Mutating a minibinder against 4-carboxymuconolactone decarboxylase

The target is 4-carboxymuconolactone decarboxylase, with this sequence: MNDDERRERGMATRRAVLGDAHVQRAEARRNAFNGEFQDFITRYAWGDLWQRDGVDRRTRSFITLSMLLALGRDDEFVLHVRAALNNGLTRDEIREVLMHAAVYCGVPAANHAFKLAQDVFDGLDAER

The starting binder is: SLEEEMMRLKMEALDFLEKEGTEESKRKFFRVLRKFRSGEISLETFVRFLRYFLYVQKHPDRY

All structures and binding changes here are computed predictions rather than measurements.

Consider p.Phe49Arg, which is predicted to worsen binding. Phe49, in the binder's third helix, rests against target Gly123, Ala126 and Glu127. With arginine there, the binder cannot be placed reliably on the target. This patch probably suits a flat, nonpolar ring better than a flexible, charged chain, despite the nearby glutamate. Phe49 stays.

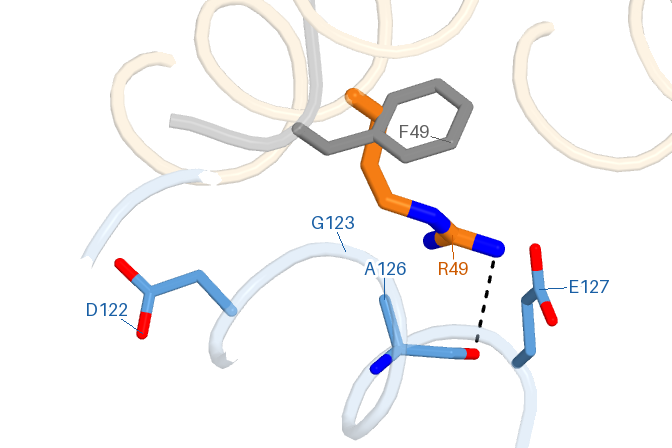
The p.Phe49Arg site, with the old side chain gray, the new one orange, and target Asp122, Gly123, Ala126 and Glu127 blue. In every panel, a dashed line is a polar contact in that particular model; the description keeps to bonds found in a majority of the models.

The second-helix mutation p.Glu24Pro in the binder weakens predicted binding. Glu24 has no consistent contact with the target, yet the proline design has an uncertain binding position. Proline lacks the backbone hydrogen that helps hold a helix together, so it may disturb the binder's own structure. The mutation is dropped.

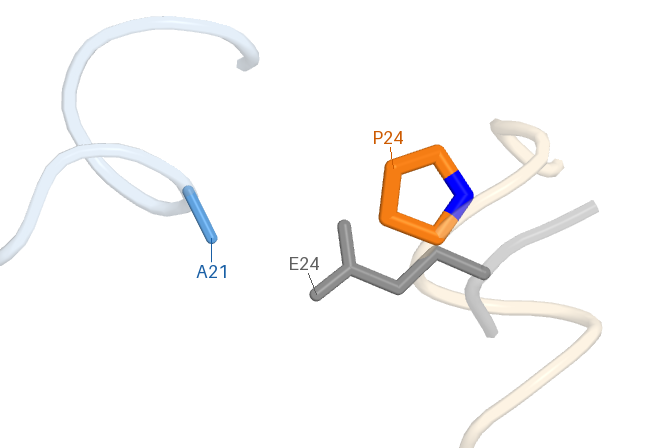
Binder mutation p.Glu24Pro, shown with target Ala21.

Predicted binding of the target deteriorates after p.Lys28Tyr. Lys28, in the binder's second helix, only grazes target Glu127, and tyrosine leaves the complex poorly defined. A positive charge near that glutamate may be useful, although so faint a contact is thin evidence. Lys28 is retained.

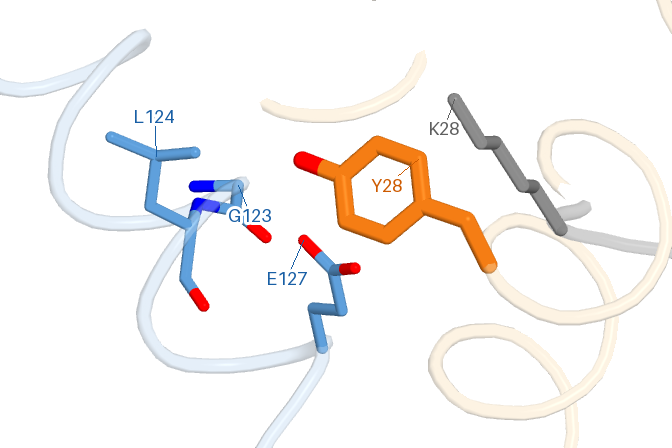
Binder mutation p.Lys28Tyr, with target Gly123, Leu124 and Glu127.

It seems that p.Ile41Met, when placed in the starting binder, is unfavorable to modelled binding. The binder's Ile41 lies in a loop with no lasting target contact, and the methionine design finds no dependable fit. The contacts do not explain this result. The starting sequence remains the best design so far.

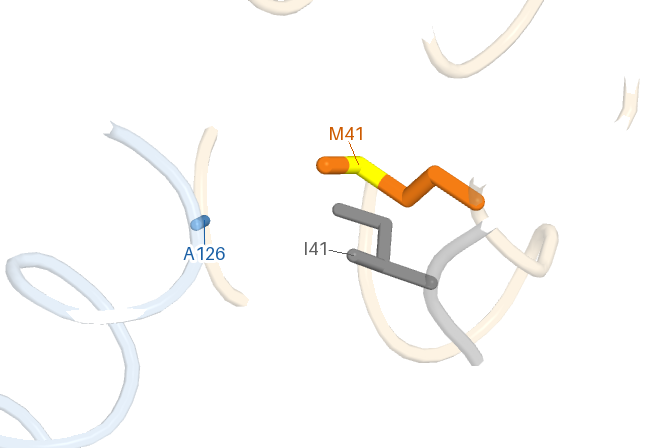
Binder mutation p.Ile41Met, shown with target Ala126.

Consider p.Val56Ile, which is predicted to improve binding. Valine in the binder's third helix scarcely reaches target Arg25 and Arg82, whereas isoleucine, one carbon larger, nestles against Val78, Leu79 and Arg82. It plausibly fills a largely nonpolar space that valine leaves open. Elsewhere, binder Tyr55 gains contact with target Asp74, while binder Phe49 loses contact with target Ala126. The mutation is carried forward.

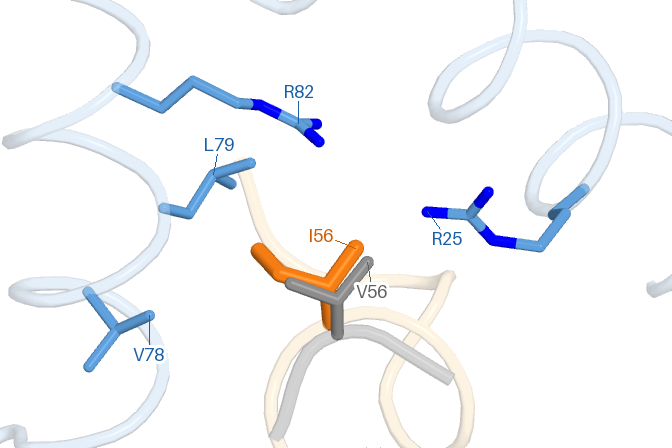
Binder mutation p.Val56Ile, with target Arg25, Val78, Leu79 and Arg82.

The second-helix mutation p.Lys35Asn in the binder greatly weakens predicted binding. Lys35 hydrogen-bonds to the backbone of target Ala126 and Arg128, and with asparagine no clear binding arrangement emerges. Asparagine can also donate hydrogen bonds, but probably lacks the reach and charge that suit these backbone oxygens. Lys35 stays.

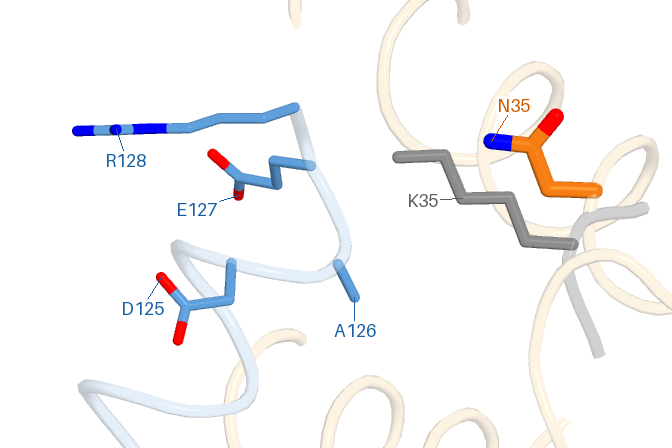
Binder mutation p.Lys35Asn, with target residues Asp125 through Arg128.

Computed binding of the target deteriorates sharply after p.Tyr52Glu. In the binder's third helix, Tyr52 hydrogen-bonds to target Arg82 and lies across Val120, Gly123 and Leu124. The glutamate design cannot be positioned with confidence. An acid could in principle pair with Arg82, but it is likely a poor substitute for a ring covering a nonpolar surface. Tyr52 is kept.

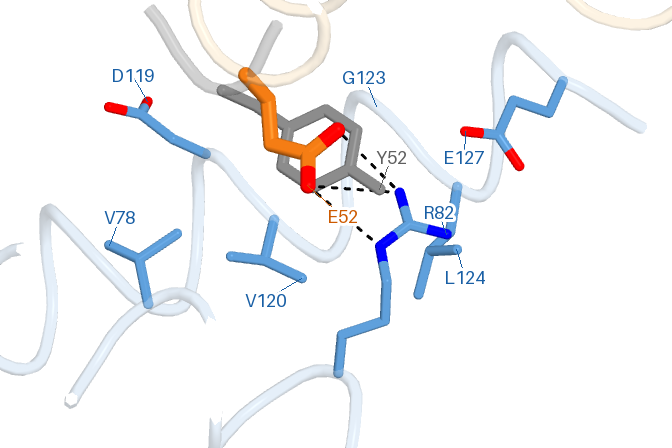
Binder mutation p.Tyr52Glu, with target residues including Arg82, Val120, Gly123 and Leu124.

It seems that p.Tyr63Ser, when placed in the best design so far, is highly unfavorable to predicted binding. Tyr63 ends the binder's tail, leaning on target Ile41 while its backbone hydrogen-bonds to target His80. With serine, the binder's placement becomes doubtful. Serine has the same backbone groups, which suggests that the large ring is what anchors the tail. The mutation is discarded.

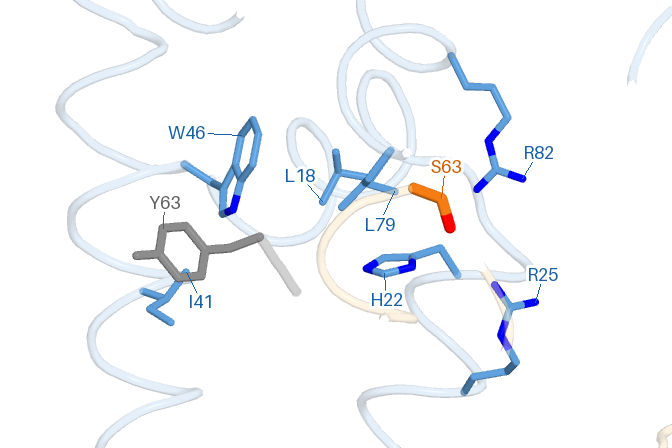
The p.Tyr63Ser variant laid onto the earlier design's pose, with target residues including Leu18, Ile41, Trp46 and Leu79.

Consider p.Arg62Ala, which is predicted to improve binding greatly. Arg62, in the binder's tail, lies against target Asp75 and Glu76 and forms salt bridges with both. Alanine gives up those bridges but keeps the contact with Glu76 and a backbone hydrogen bond to target His22. Binder Tyr52 also gains contact with target Asp119. The bridges may not repay the cost of immobilizing arginine and stripping away its water, or a small residue may let the tail settle more comfortably. Ala62 joins Ile56 in the best design so far.

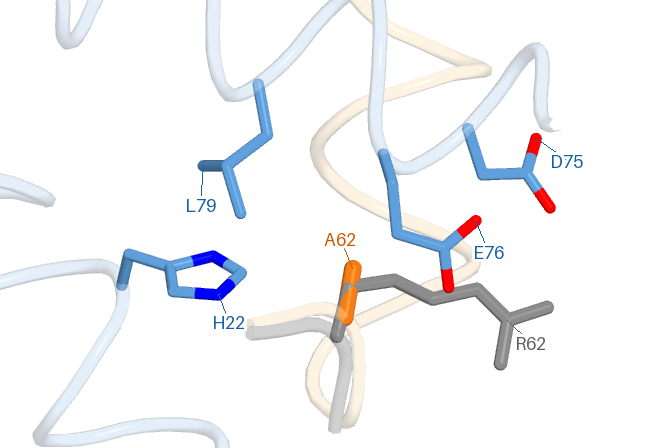
Binder mutation p.Arg62Ala, with target His22, Asp75, Glu76 and Leu79.

The paired mutations p.Gln57Asn and p.His59Asn in the binder strengthen predicted binding. Position 57, in the third helix, only brushes target Arg25 before and after. In the tail, Asn59 touches and hydrogen-bonds to target Asp75 just as histidine does, so a compact amide appears sufficient there. The new feature is a salt bridge between binder Asp61 and target Arg29, perhaps reflecting a small shift of the tail. Neither mutation can be credited alone, and both are carried forward.

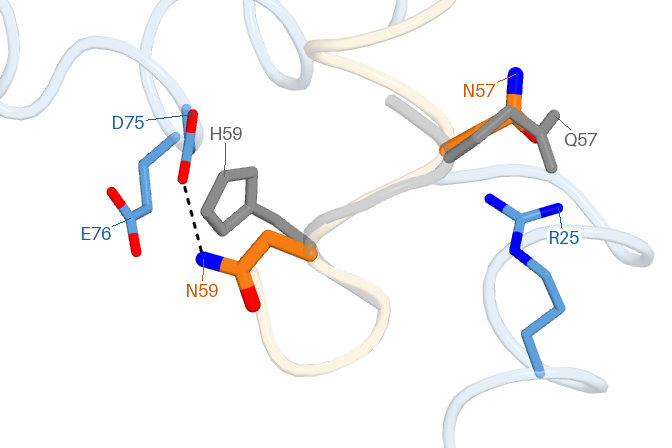
Binder mutations p.Gln57Asn and p.His59Asn, with target Arg25, Asp75 and Glu76.

Modelled binding of the target deteriorates markedly after p.Lys35Gln. Glutamine only skims target Ala126 and Arg128, without lysine's hydrogen bonds to their backbone. Along the same helix, binder Arg31 gains packing against target Glu127 while binder Val32 loses it. Two neutral amides of different lengths have now fared poorly here, suggesting that lysine's long, charged side chain matters. It stays.

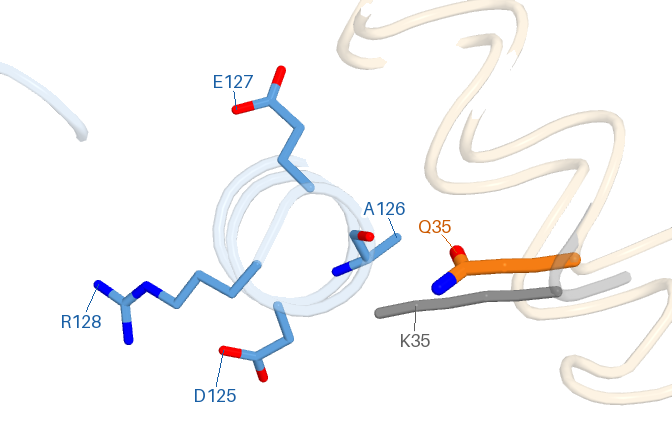
Binder mutation p.Lys35Gln, with target residues Asp125 through Arg128.

It seems that p.Arg48Gln, when placed in the best design so far, is strongly unfavorable to computed binding. Arg48, in the binder's third helix, stretches along target Gln118, Asp119 and Asp122, forming a salt bridge with Asp122. The glutamine design yields no trustworthy complex, probably because a shorter, neutral side chain complements this acidic patch poorly. Arg48 is retained.

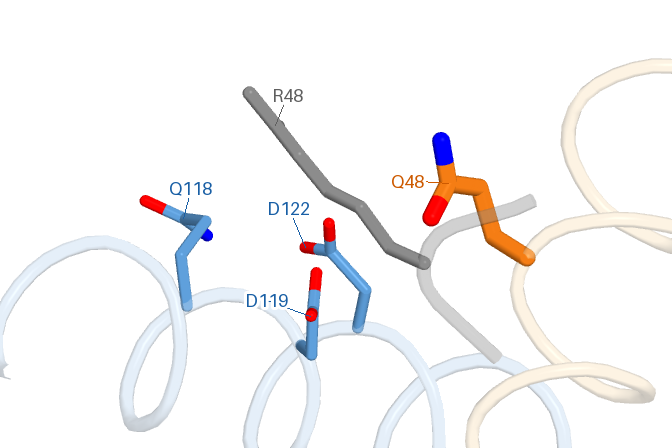
Binder mutation p.Arg48Gln, with target Gln118, Asp119 and Asp122.

Consider p.Phe49Arg again, which in the best design so far is predicted to worsen binding severely. Binder Phe49 now rests only against target Gly123, yet arginine once more leaves the binding position unresolved. Glycine lets a ring approach the target helix closely, and the ring may also support the binder's own fold. Phe49 stays.

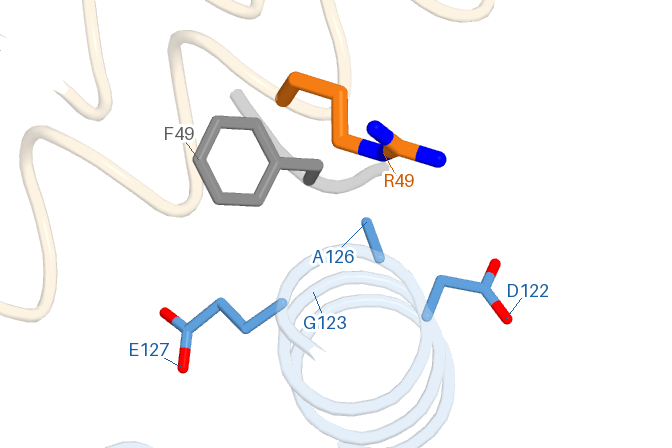
Binder mutation p.Phe49Arg, with target Asp122, Gly123, Ala126 and Glu127.

The paired mutations p.Glu24Val and p.Asn57Asp in the binder greatly weaken predicted binding. Valine loses the faint contact between binder Glu24 and target Ala21. Binder Asp57 gains a salt bridge with target Arg25, while binder Tyr52 loses contact with target Asp119. Valine and aspartate are both modest helix formers, which might contribute, but their effects cannot be separated. Neither is kept.

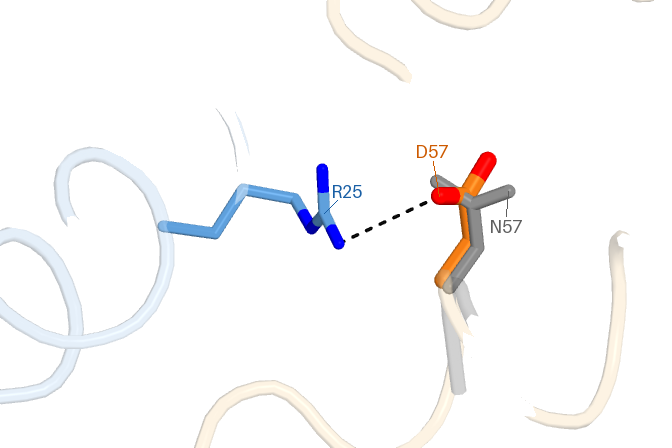
Binder mutation p.Asn57Asp, shown with target Arg25.

Predicted binding of the target deteriorates after p.Ile56Glu and p.Asn57Met together. Binder Glu56 keeps a backbone hydrogen bond to target Arg25 and adds salt bridges with Arg25 and Arg82, but gives up isoleucine's packing against Val78, Leu79 and Arg82. Binder Met57 makes fuller contact with Arg25, and binder Tyr52 again parts from target Asp119. The lost packing may outweigh the new charge pairs, although neither mutation is tested alone. Both are dropped.

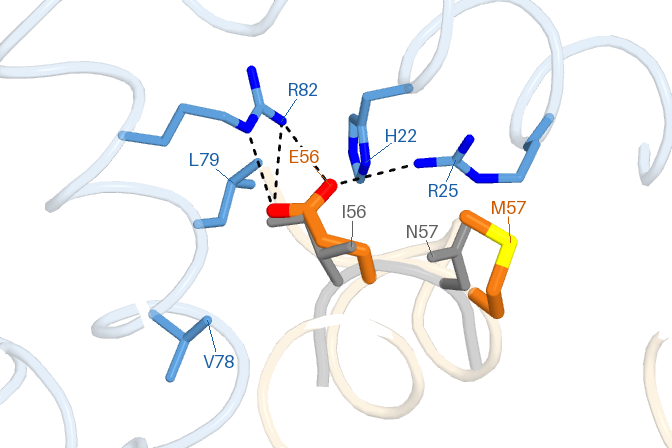
Binder mutations p.Ile56Glu and p.Asn57Met, with target His22, Arg25, Val78, Leu79 and Arg82.

It seems that p.Arg48Gly, when placed in the best design so far, is very unfavorable to modelled binding. Glycine retains only a marginal contact with target Asp119, losing arginine's packing and its salt bridge with target Asp122. It may also loosen the helix, but the similar outcome with glutamine points to the missing arginine side chain as the shared cause. Arg48 stays.

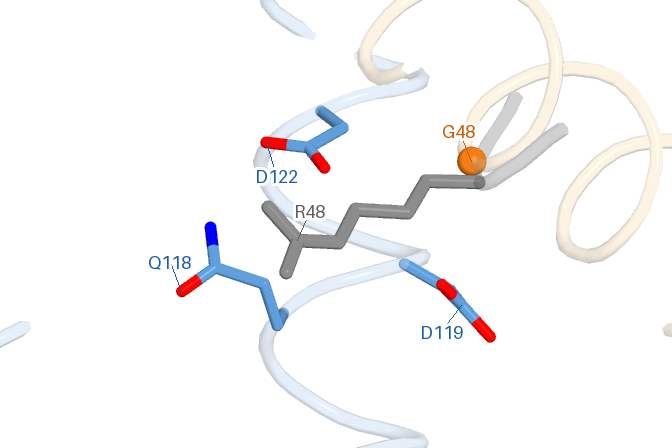
Binder mutation p.Arg48Gly, with target Gln118, Asp119 and Asp122.

The best design overall carries p.Val56Ile, p.Gln57Asn, p.His59Asn and p.Arg62Ala. Its interface is modelled with confidence, and it is predicted to bind far better than the starting binder.

Its sequence is: SLEEEMMRLKMEALDFLEKEGTEESKRKFFRVLRKFRSGEISLETFVRFLRYFLYINKNPDAY

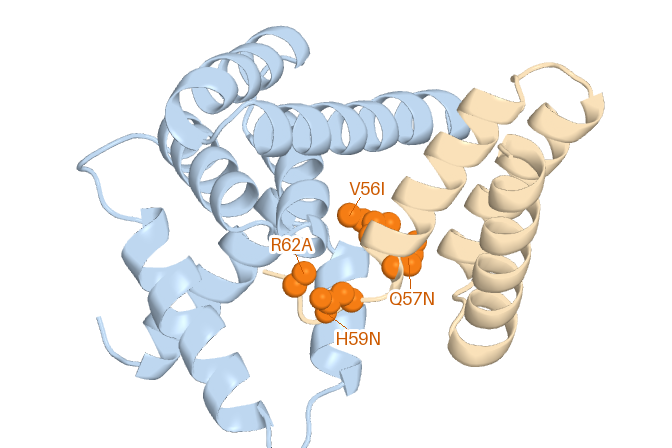
The final complex, with the target pale blue, the binder pale orange, and side chains that differ from the start as orange spheres.

Against this target, the predictions favor a binder whose third helix combines nonpolar packing with well-placed positive charges. Aromatic rings at binder Phe49, Tyr52 and Tyr55 cover the target surface around Gly123, Val120 and Val78, and isoleucine at position 56 reaches target Val78 and Leu79. Binder Arg48 and Arg51 pair with target Asp122 and Asp119, although the roles of Arg51 and Tyr55 are inferred from contacts alone. From the second helix, the long, charged Lys35 holds the backbone at the end of the target sequence.

In the binder's tail, the predictions favor a small alanine at position 62 and a large aromatic tyrosine at 63, along with a hydrogen-bonding asparagine at 59, tested only together with asparagine at 57. They disfavor charges in place of the rings at 49 and 52, shorter neutral residues at 35 and 48, and proline at 24. Even positions with little target contact, such as binder Ile41, call for caution. Salt bridges are best judged individually: both designs that add them through new acidic residues have weaker predicted binding, while the largest predicted gain comes from a mutation that removes them.